# Interface substitutions in a nanobody designed against an SCP2 domain-containing protein

Target, an SCP2 domain-containing protein from the Terrabacteria group (possibly one domain of it): MLGGLIEANVRARPEKERDFEVLVARVGIFVTDIHEGVTLDFKGGRLVVHNGLRQRRTLTIRADAETVMSLSNLKIGLLGLPVYYDSVGRGVAGKLLRGKLKIDGLLPNVITLNMVTRIFSVQ

Starting binder, a 125-residue nanobody: QVQLVESGGGLVQAGGSLRLACIASGRTSSLSAVAWFRQAPGKEREFVAAISMGVRVEYYGESVKGRFTISRDNAKNTVYLQMNRLKPEDTAVYFCAANKDSDAVTDNPESYEFWGQGTQVTVSS

Predicted structure:
């Protein structure tokens, strides 16, 4: 599911291929409404997908399924930064502010989070 | 039309290692993912591991995580399963399977169109 999305995104866009080749991080995603987790273990040019949340995560994203899909639809703007001022981006920002989207490890890993967001987005 | 041939099975003592190979031939450019499944006598077929043939994405079954490693050599049209710290519970016939045309990497055997004949792995105590 998420591994297939990432594979397709990287195949389709050369700029995402660069991000994929350099990204080293263990990203947990916990889908709160179905109580299921996945760990995306980026290893610089390859991805290992684990069911459940594995230990020693760089980032952990906790959100319902709708919010996870919204993250995959964020537009990527100038300088490779996600767009937060359109309707999709404002929705994501609002969920973060209301606590419906929680990101553990955000502040020390802003660059990594940005790179993960670019890879995850279909845009 | 793709043919898959497994090799590398055999008898090994517990704690040992074995490396299986899945060699693909035919129209291999359309392959999207290659997976290993196993079946012990009297049991349902179990997902072991899978790898995508394009952008490298790997998946592992819970019972083999941390012990088995899937890899590929696209130039040789070959996918490998490195099996370390083998246990008697790993005894099974191991099957290679593949899908095509951007089909997803999945643990569902029904998602795979092409299958090898299987290779026996036996782990003794």
């Amino acid at each position: 599911m998420l591994g297939g999305l990432i594979e397709a995104n990287v195949r389709a866009r050369p700029e995402k291929e660069r991000d994929f080749e350099v990204l080293v991080a263990r990203v947990g995603i916990f889908v709160t409404d179905i109580h299921e987790g996945v760990t995306l273990d980026f290893k610089g040019g390859r991805l290992v997908v684990h069911n459940g949340l594995r230990q020693r995560r760089t980032l952990t994203i906790r959100a319902d399924a709708e919010t996870v899909m919204s993250l995959s639809n964020l537009k990527i703007g100038l300088l490779g930064l996600p767009v937060y001022y359109d309707s999709v981006g404002r929705g994501v920002a609002g969920k973060l502010l209301r606590g419906k989207l929680k990101i553990d490890g955000l502040l020390p890993n802003v660059i990594t989070l940005n790179m993960v967001t670019r890879i995850f987005s279909v845009q | 039309q793709v043919q898959l041939v497994e090799s590398g099975g055999g008898l090994v003592q517990a704690g040992g290692s074995l490396r299986l190979a899945c060699i693909a031939s035919g129209r291999t450019s359309s392959l999207s993912a290659v997976a290993w499944f196993r079946q012990a006598p009297g049991k349902e077929r179990e997902f072991v591991a899978a790898i995508s043939m394009g952008v490298r994405v790997e998946y592992y079954g819970e019972s083999v995580k941390g012990r088995f490693t899937i890899s590929r050599d696209n130039a040789k049209n070959t996918v490998y399963l490195q099996m370390n710290r083998l246990k008697p519970e790993d005894t099974a016939v191991y099957f290679c399977a593949a899908n095509k045309d951007s089909d997803a990497v999945t643990d569902n055997p029904e998602s795979y169109e092409f299958w090898g004949q299987g290779t026996q792995v036996t782990v003794s105590s």

All structures and binding effects described here are predictions, and none of the binders has been made or assayed. Residues are numbered sequentially along each chain, not by an antibody scheme.

## The site

The target presents a helical face, including Gly3, Gly4, Glu7, Val10 and Arg11, beside a strand running from Leu47 to Asn51. The starting binder engages both, mainly through CDR2. Binder Val55 rests against target Glu7, Val10, Arg11 and Phe20, and binder Val57 against target Gly3, Glu7 and Leu47.

Along the strand, binder Arg56 makes a backbone hydrogen bond to target Leu47, and binder Glu58 does so to target Leu47 and Val49. Target Arg46 forms a salt bridge with binder Glu58 and also lies near the positive charge of binder Arg56. Binder Tyr59, Tyr60 and Lys65 touch target Val49, Val48 and Arg54, respectively.

Each variant is built from and compared with the working design, the best binder up to that point.

## CDR2 along the target's strand and helix

Carrying asparagine in place of Arg56 and tyrosine in place of Asp103, the binder is predicted to attach with about equal firmness. Asn56 keeps the backbone bond to target Leu47 and removes the like charge beside target Arg46. In CDR3, Tyr103 reaches target Gly4, whereas the aspartate has no stable contact. Binder Val57 meanwhile loses target Gly3, and the pair is not adopted.

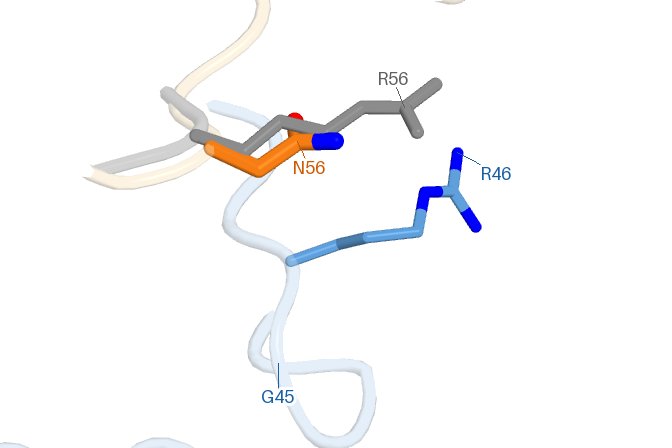
Asparagine in place of Arg56 near target Gly45 and Arg46, with the old side chain gray, the new one orange and target residues blue. Only one of the repeated predictions is pictured each time, with dashes for its possible hydrogen bonds; the discussion ignores those that don't recur across predictions.

With proline in place of Ser52, serine in place of Gly54, lysine in place of Arg56 and leucine in place of Tyr59, predicted affinity stands far below that of the working design. No reliable binding geometry emerges, so the new contacts are unknown. Binder Ser52 only grazes target Glu7, and proline there may distort the CDR2 backbone, though the four effects cannot be separated.

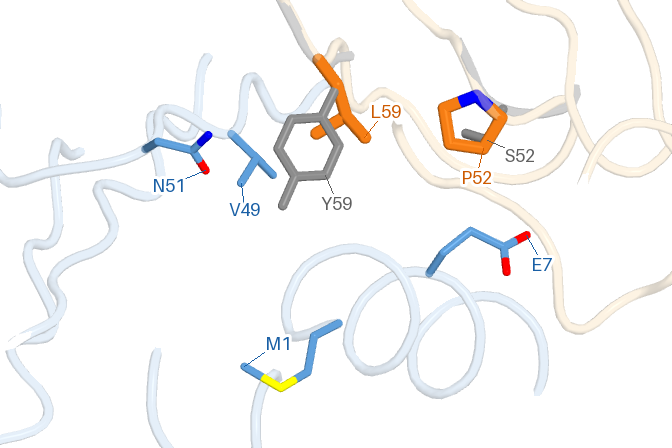
Leucine in place of Tyr59 and proline in place of Ser52, shown in the working design's pose with target Met1, Glu7, Val49 and Asn51.

The binder is next modified with phenylalanine in place of Gly54, leucine in place of both Arg56 and Tyr59, and arginine in place of Ser102, and its computed affinity holds roughly steady. Phe54 gains contact with target Arg11, which binder Arg102, like the serine, merely brushes. The leucines preserve packing against target Arg46 and Val49. Binder Ser32 and Ser52 gain hydrogen bonds to target Arg11 and Glu7, respectively, while binder Lys65 leaves target Arg54. The working design is unchanged.

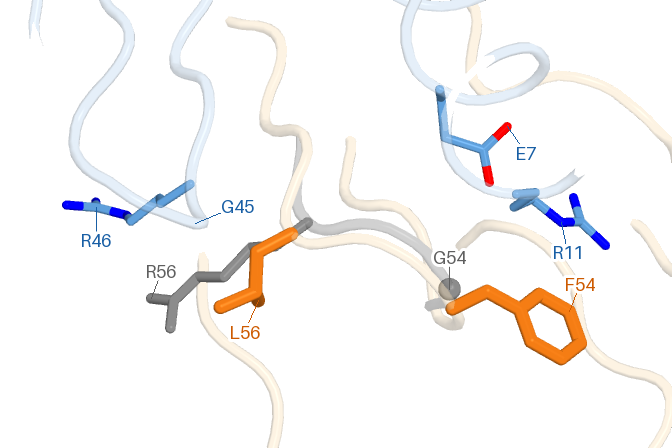
Leucine in place of Arg56 and phenylalanine in place of Gly54, with target Glu7, Arg11, Gly45 and Arg46.

Alanine in place of Gly54, with leucine in place of Ser102, is predicted to strongly disfavor complex formation. The variant cannot be placed on the target with confidence. Neither original residue makes much contact, and the preceding variant accommodates large side chains at both positions, so the contacts do not explain this loss.

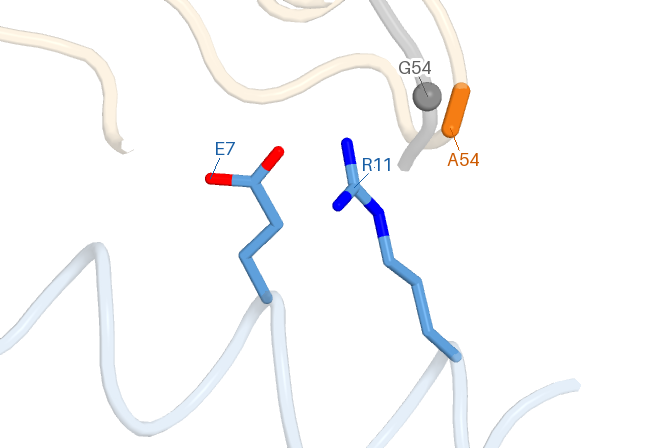
Alanine in place of Gly54, with target Glu7 and Arg11.

Carrying leucine in place of Arg56 and phenylalanine in place of Val57, the binder is expected to attach far less firmly. Its position on the target becomes uncertain. Because Leu56 is tolerated in an earlier combination, suspicion falls on Phe57, whose ring may not fit where valine sits between the target's helix and Leu47.

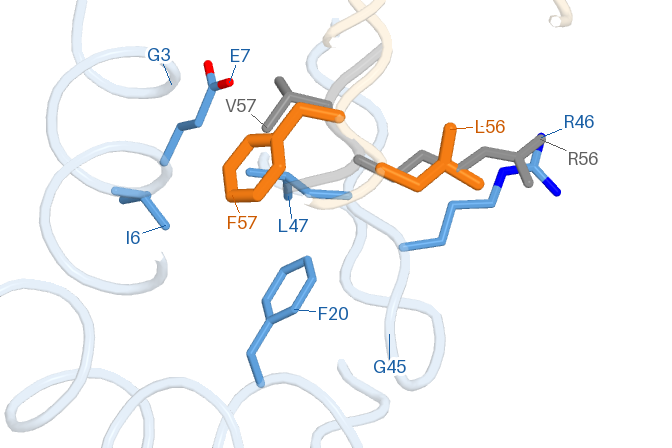
Phenylalanine in place of Val57 and leucine in place of Arg56, with target residues including Gly3, Glu7, Arg46 and Leu47.

With glutamate in place of Gly54, leucine in place of Val55, glutamine in place of Glu58 and glycine in place of Ser102, modelled affinity stands far below that of the working design. There is no dependable structure to inspect. Leucine may crowd the space that valine fills beside target Val10 and Phe20, and glutamine cannot form the salt bridge to target Arg46, but neither effect is isolated.

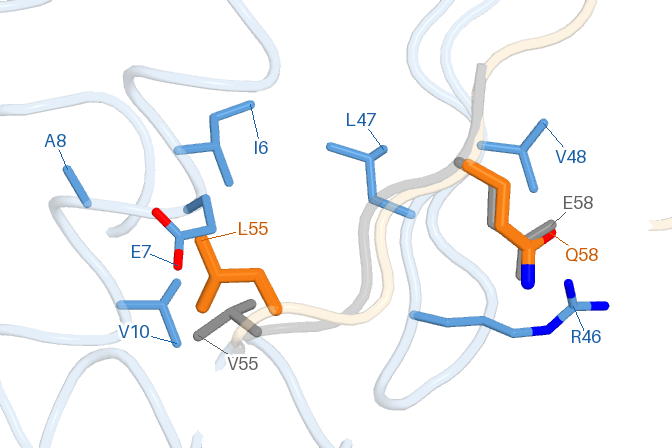
Leucine in place of Val55 and glutamine in place of Glu58, shown in the working design's pose with target residues including Glu7, Val10, Arg46 and Val48.

The binder then receives glutamate in place of Val55, tyrosine in place of Arg56, isoleucine in place of Val57 and tryptophan in place of Glu58, and its predicted affinity falls sharply. The whole central contact segment is replaced, and no convincing complex results. One plausible cost is a carboxylate at position 55, facing the target's acidic Glu7 and nonpolar Val10 and Phe20.

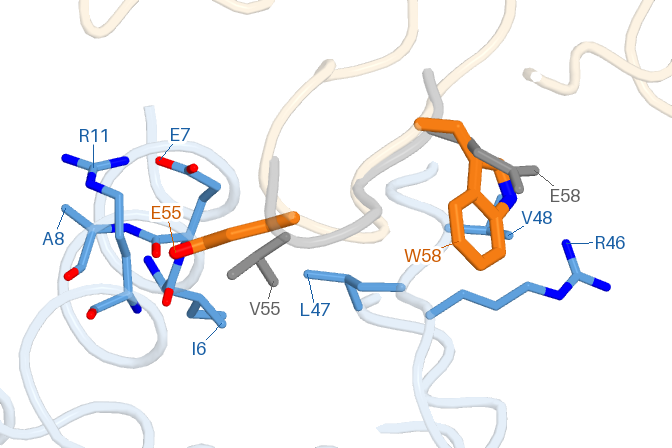
Glutamate in place of Val55 and tryptophan in place of Glu58, shown in the working design's pose with target residues including Glu7, Arg11, Arg46 and Val48.

## CDR2 and its neighboring loops

Glycine in place of Ser30 is predicted to leave complex formation essentially unaffected. Neither residue at this CDR1 position holds a contact with the target, which probably accounts for the indifference. Binder Val57 loses its contact with target Gly3, and the substitution is not retained.

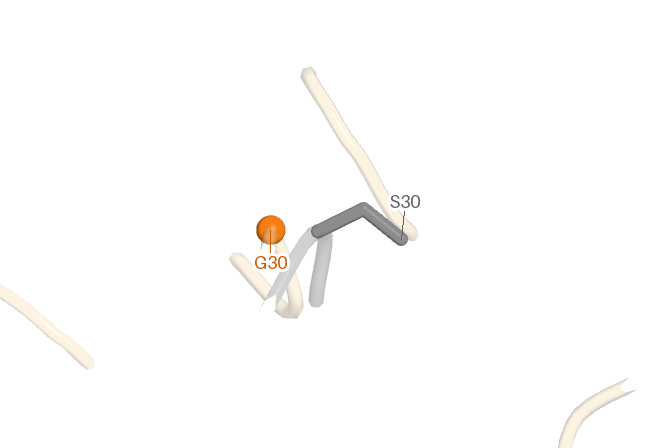
Glycine in place of Ser30, with no target residue near enough to be drawn.

Carrying tyrosine in place of Val55 and phenylalanine in place of Glu58, the binder is predicted to attach much less firmly. Its orientation is again unresolved. Tyrosine may be too bulky for the valine's seat on the target's helical face, while phenylalanine forfeits the charge pairing with target Arg46. The starting binder remains the working design.

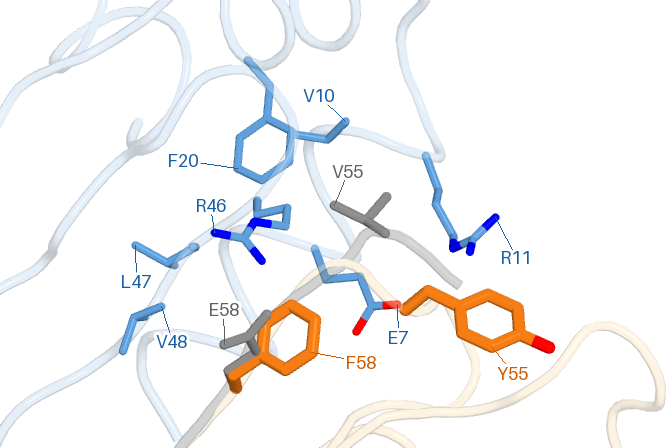
Phenylalanine in place of Glu58 and tyrosine in place of Val55, with target residues including Val10, Phe20, Arg46 and Val48.

With histidine in place of Ala33, proline in place of Gly54, tyrosine in place of Asp103 and aspartate in place of Glu113, computed affinity stands above that of the working design. None of the four original residues has a stable target contact. Now His33 in CDR1 hydrogen-bonds to target Glu7, Pro54 lies against target Arg11, and Tyr103 meets target Ala8, while Asp113 stays out of the interface. Target Glu7 also gains packing from binder Ser52 and a hydrogen bond from binder Tyr59, although binder Val57 loses target Gly3. Broader coverage of the helix, with donors for its carboxylate, plausibly explains the gain, but no single substitution can be credited. All four are carried forward.

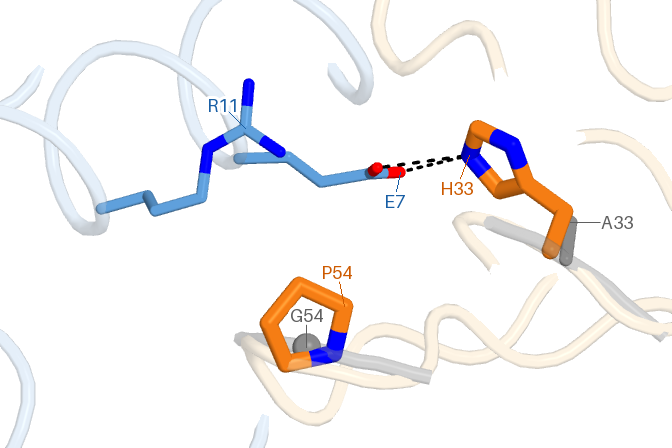
Histidine in place of Ala33 and proline in place of Gly54, with target Glu7 and Arg11.

## Around target Glu7 and Arg46

The new working design is modified with leucine in place of Ser32, asparagine in place of Ser52, tryptophan in place of Tyr59 and phenylalanine in place of Tyr103, and its predicted affinity falls steeply. Trp59 keeps the packing against target Gly3 and Val49 but lacks the tyrosine's hydrogen bonds to target Glu7 and the Gly4 backbone. Binder Phe103 meets target Gly4 instead of Ala8. Target Glu7 gains a hydrogen bond from binder Asn52, is still only grazed by position 32, and loses binder His33 and Val57. Three enlarged side chains may together disturb the fit around this glutamate. The variant is set aside.

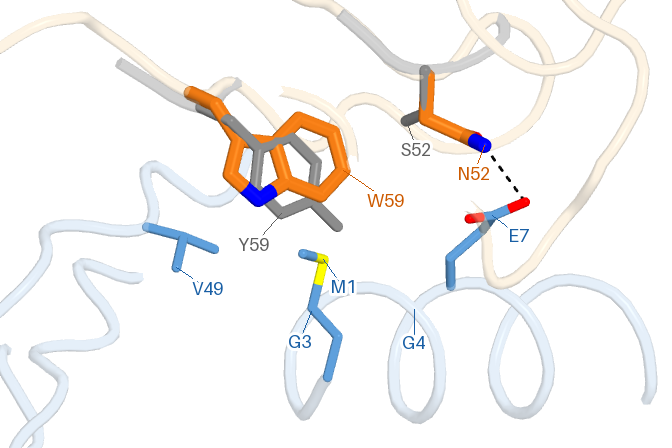
Tryptophan in place of Tyr59 and asparagine in place of Ser52, with target Met1, Gly3, Gly4, Glu7 and Val49.

Tyrosine in place of His33, isoleucine in place of Glu58, proline in place of Ser102 and alanine in place of Val105 are together expected to leave complex formation about the same. Hydrogen bonds disappear from binder positions 33 and 59 to target Glu7, and from position 102 to target Arg11. Position 105 remains out of contact. Ile58 gives up the salt bridge but keeps both backbone bonds and the packing against target Val48, suggesting that strand pairing matters more here than charge. Possibly in compensation, binder Val57 regains target Gly3, and the charge of binder Arg56 no longer sits close to target Arg46. The variant is not adopted.

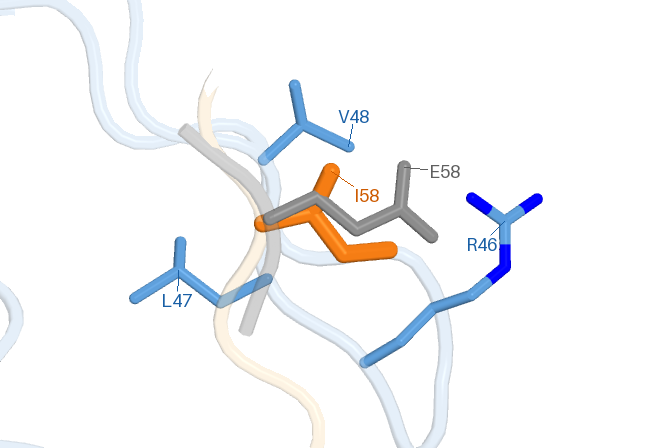
Isoleucine in place of Glu58, with target Arg46, Leu47 and Val48.

Carrying histidine in place of Ser52 and lysine in place of Tyr59, the binder is modelled to attach about as firmly as before. Position 52 shifts from target Glu7 to Gly3, and Lys59 trades the tyrosine's contacts for a hydrogen bond to target Asn51. Binder His33 releases target Glu7, binder Pro54 moves from target Arg11 to Glu7, and binder Val55 and Val57 pick up target Ile6 and Gly3, respectively. Gains and losses appear to balance, and the working design stays as it is.

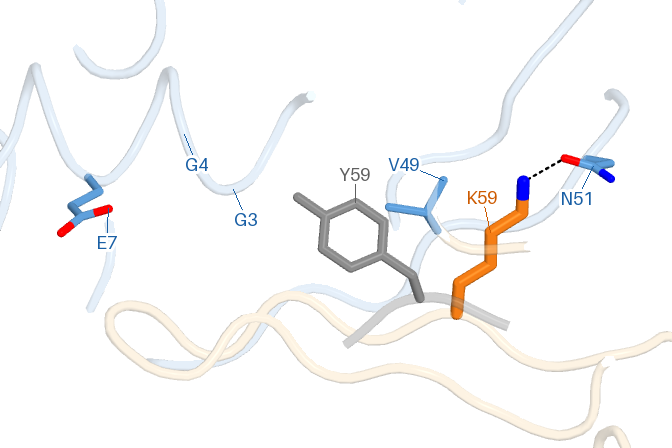
Lysine in place of Tyr59, with target Gly3, Gly4, Glu7, Val49 and Asn51.

With asparagine in place of Arg56 as the sole substitution, predicted affinity stands above that of the working design. Packing against target Arg46 and the backbone bond to target Leu47 persist, so relief of repulsion between the two arginines is the likely cause. The same substitution brings no net gain alongside Tyr103 in the starting binder, so its benefit appears to depend on the surrounding sequence. Asn56 is carried forward.

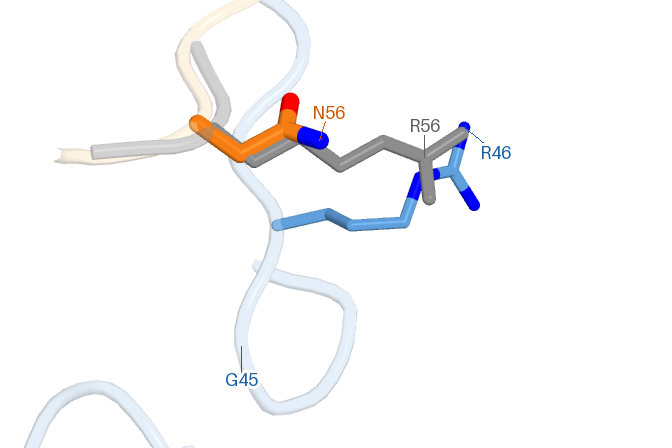
Asparagine in place of Arg56, with target Gly45 and Arg46.

The binder is modified with glycine in place of Ser52 and valine in place of Ser102, and its computed affinity rises. Gly52 largely gives up the serine's contact with target Glu7, whereas Val102 settles against target Gly4 and Glu7, which Ser102 only skims in the working design. A compact branched side chain may suit the flat helix surface at a glycine, and trimming position 52 may make room, although the two contributions are not separated. Both are kept.

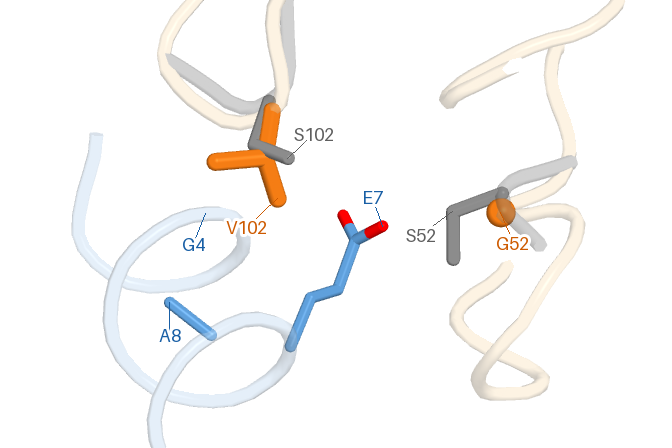
Valine in place of Ser102 and glycine in place of Ser52, with target Gly4, Glu7 and Ala8.

## The interface as a whole

The best design overall carries His33, Gly52, Pro54, Asn56, Val102, Tyr103 and Asp113, and its predicted binding is far better than that of the starting nanobody.

Its sequence: QVQLVESGGGLVQAGGSLRLACIASGRTSSLSHVAWFRQAPGKEREFVAAIGMPVNVEYYGESVKGRFTISRDNAKNTVYLQMNRLKPEDTAVYFCAANKDVYAVTDNPESYDFWGQGTQVTVSS

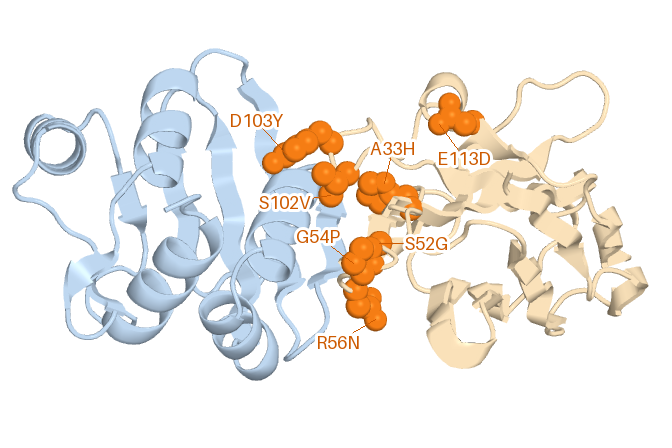
The whole final complex, with the target pale blue, the binder pale orange and side chains that differ from the start as orange spheres.

The predictions favor a binder whose CDR2 backbone, at positions 56 and 58, pairs with target Leu47 and Val49, while compact valines at 55 and 57 face the helix. Every variant that replaces either valine with a larger or charged residue fares far worse, although always alongside other substitutions. Facing target Arg46, neutral asparagine is preferred to arginine at 56, at least once the helix is more fully covered. Glutamate at 58 supplies a salt bridge, though isoleucine is tolerated in one combination.

On the helix, the predictions favor broad coverage, acquired here in groups: hydrogen-bond donors His33 and Tyr59 for target Glu7, Pro54 against target Arg11, and Val102 and Tyr103 over target Gly4, Leu5 and Glu7, accompanied by Gly52. These positions appear to allow alternatives, but unevenly, and enlarging 32, 52 and 59 together looks risky. The main thing to avoid is added bulk or charge at binder positions 55 and 57.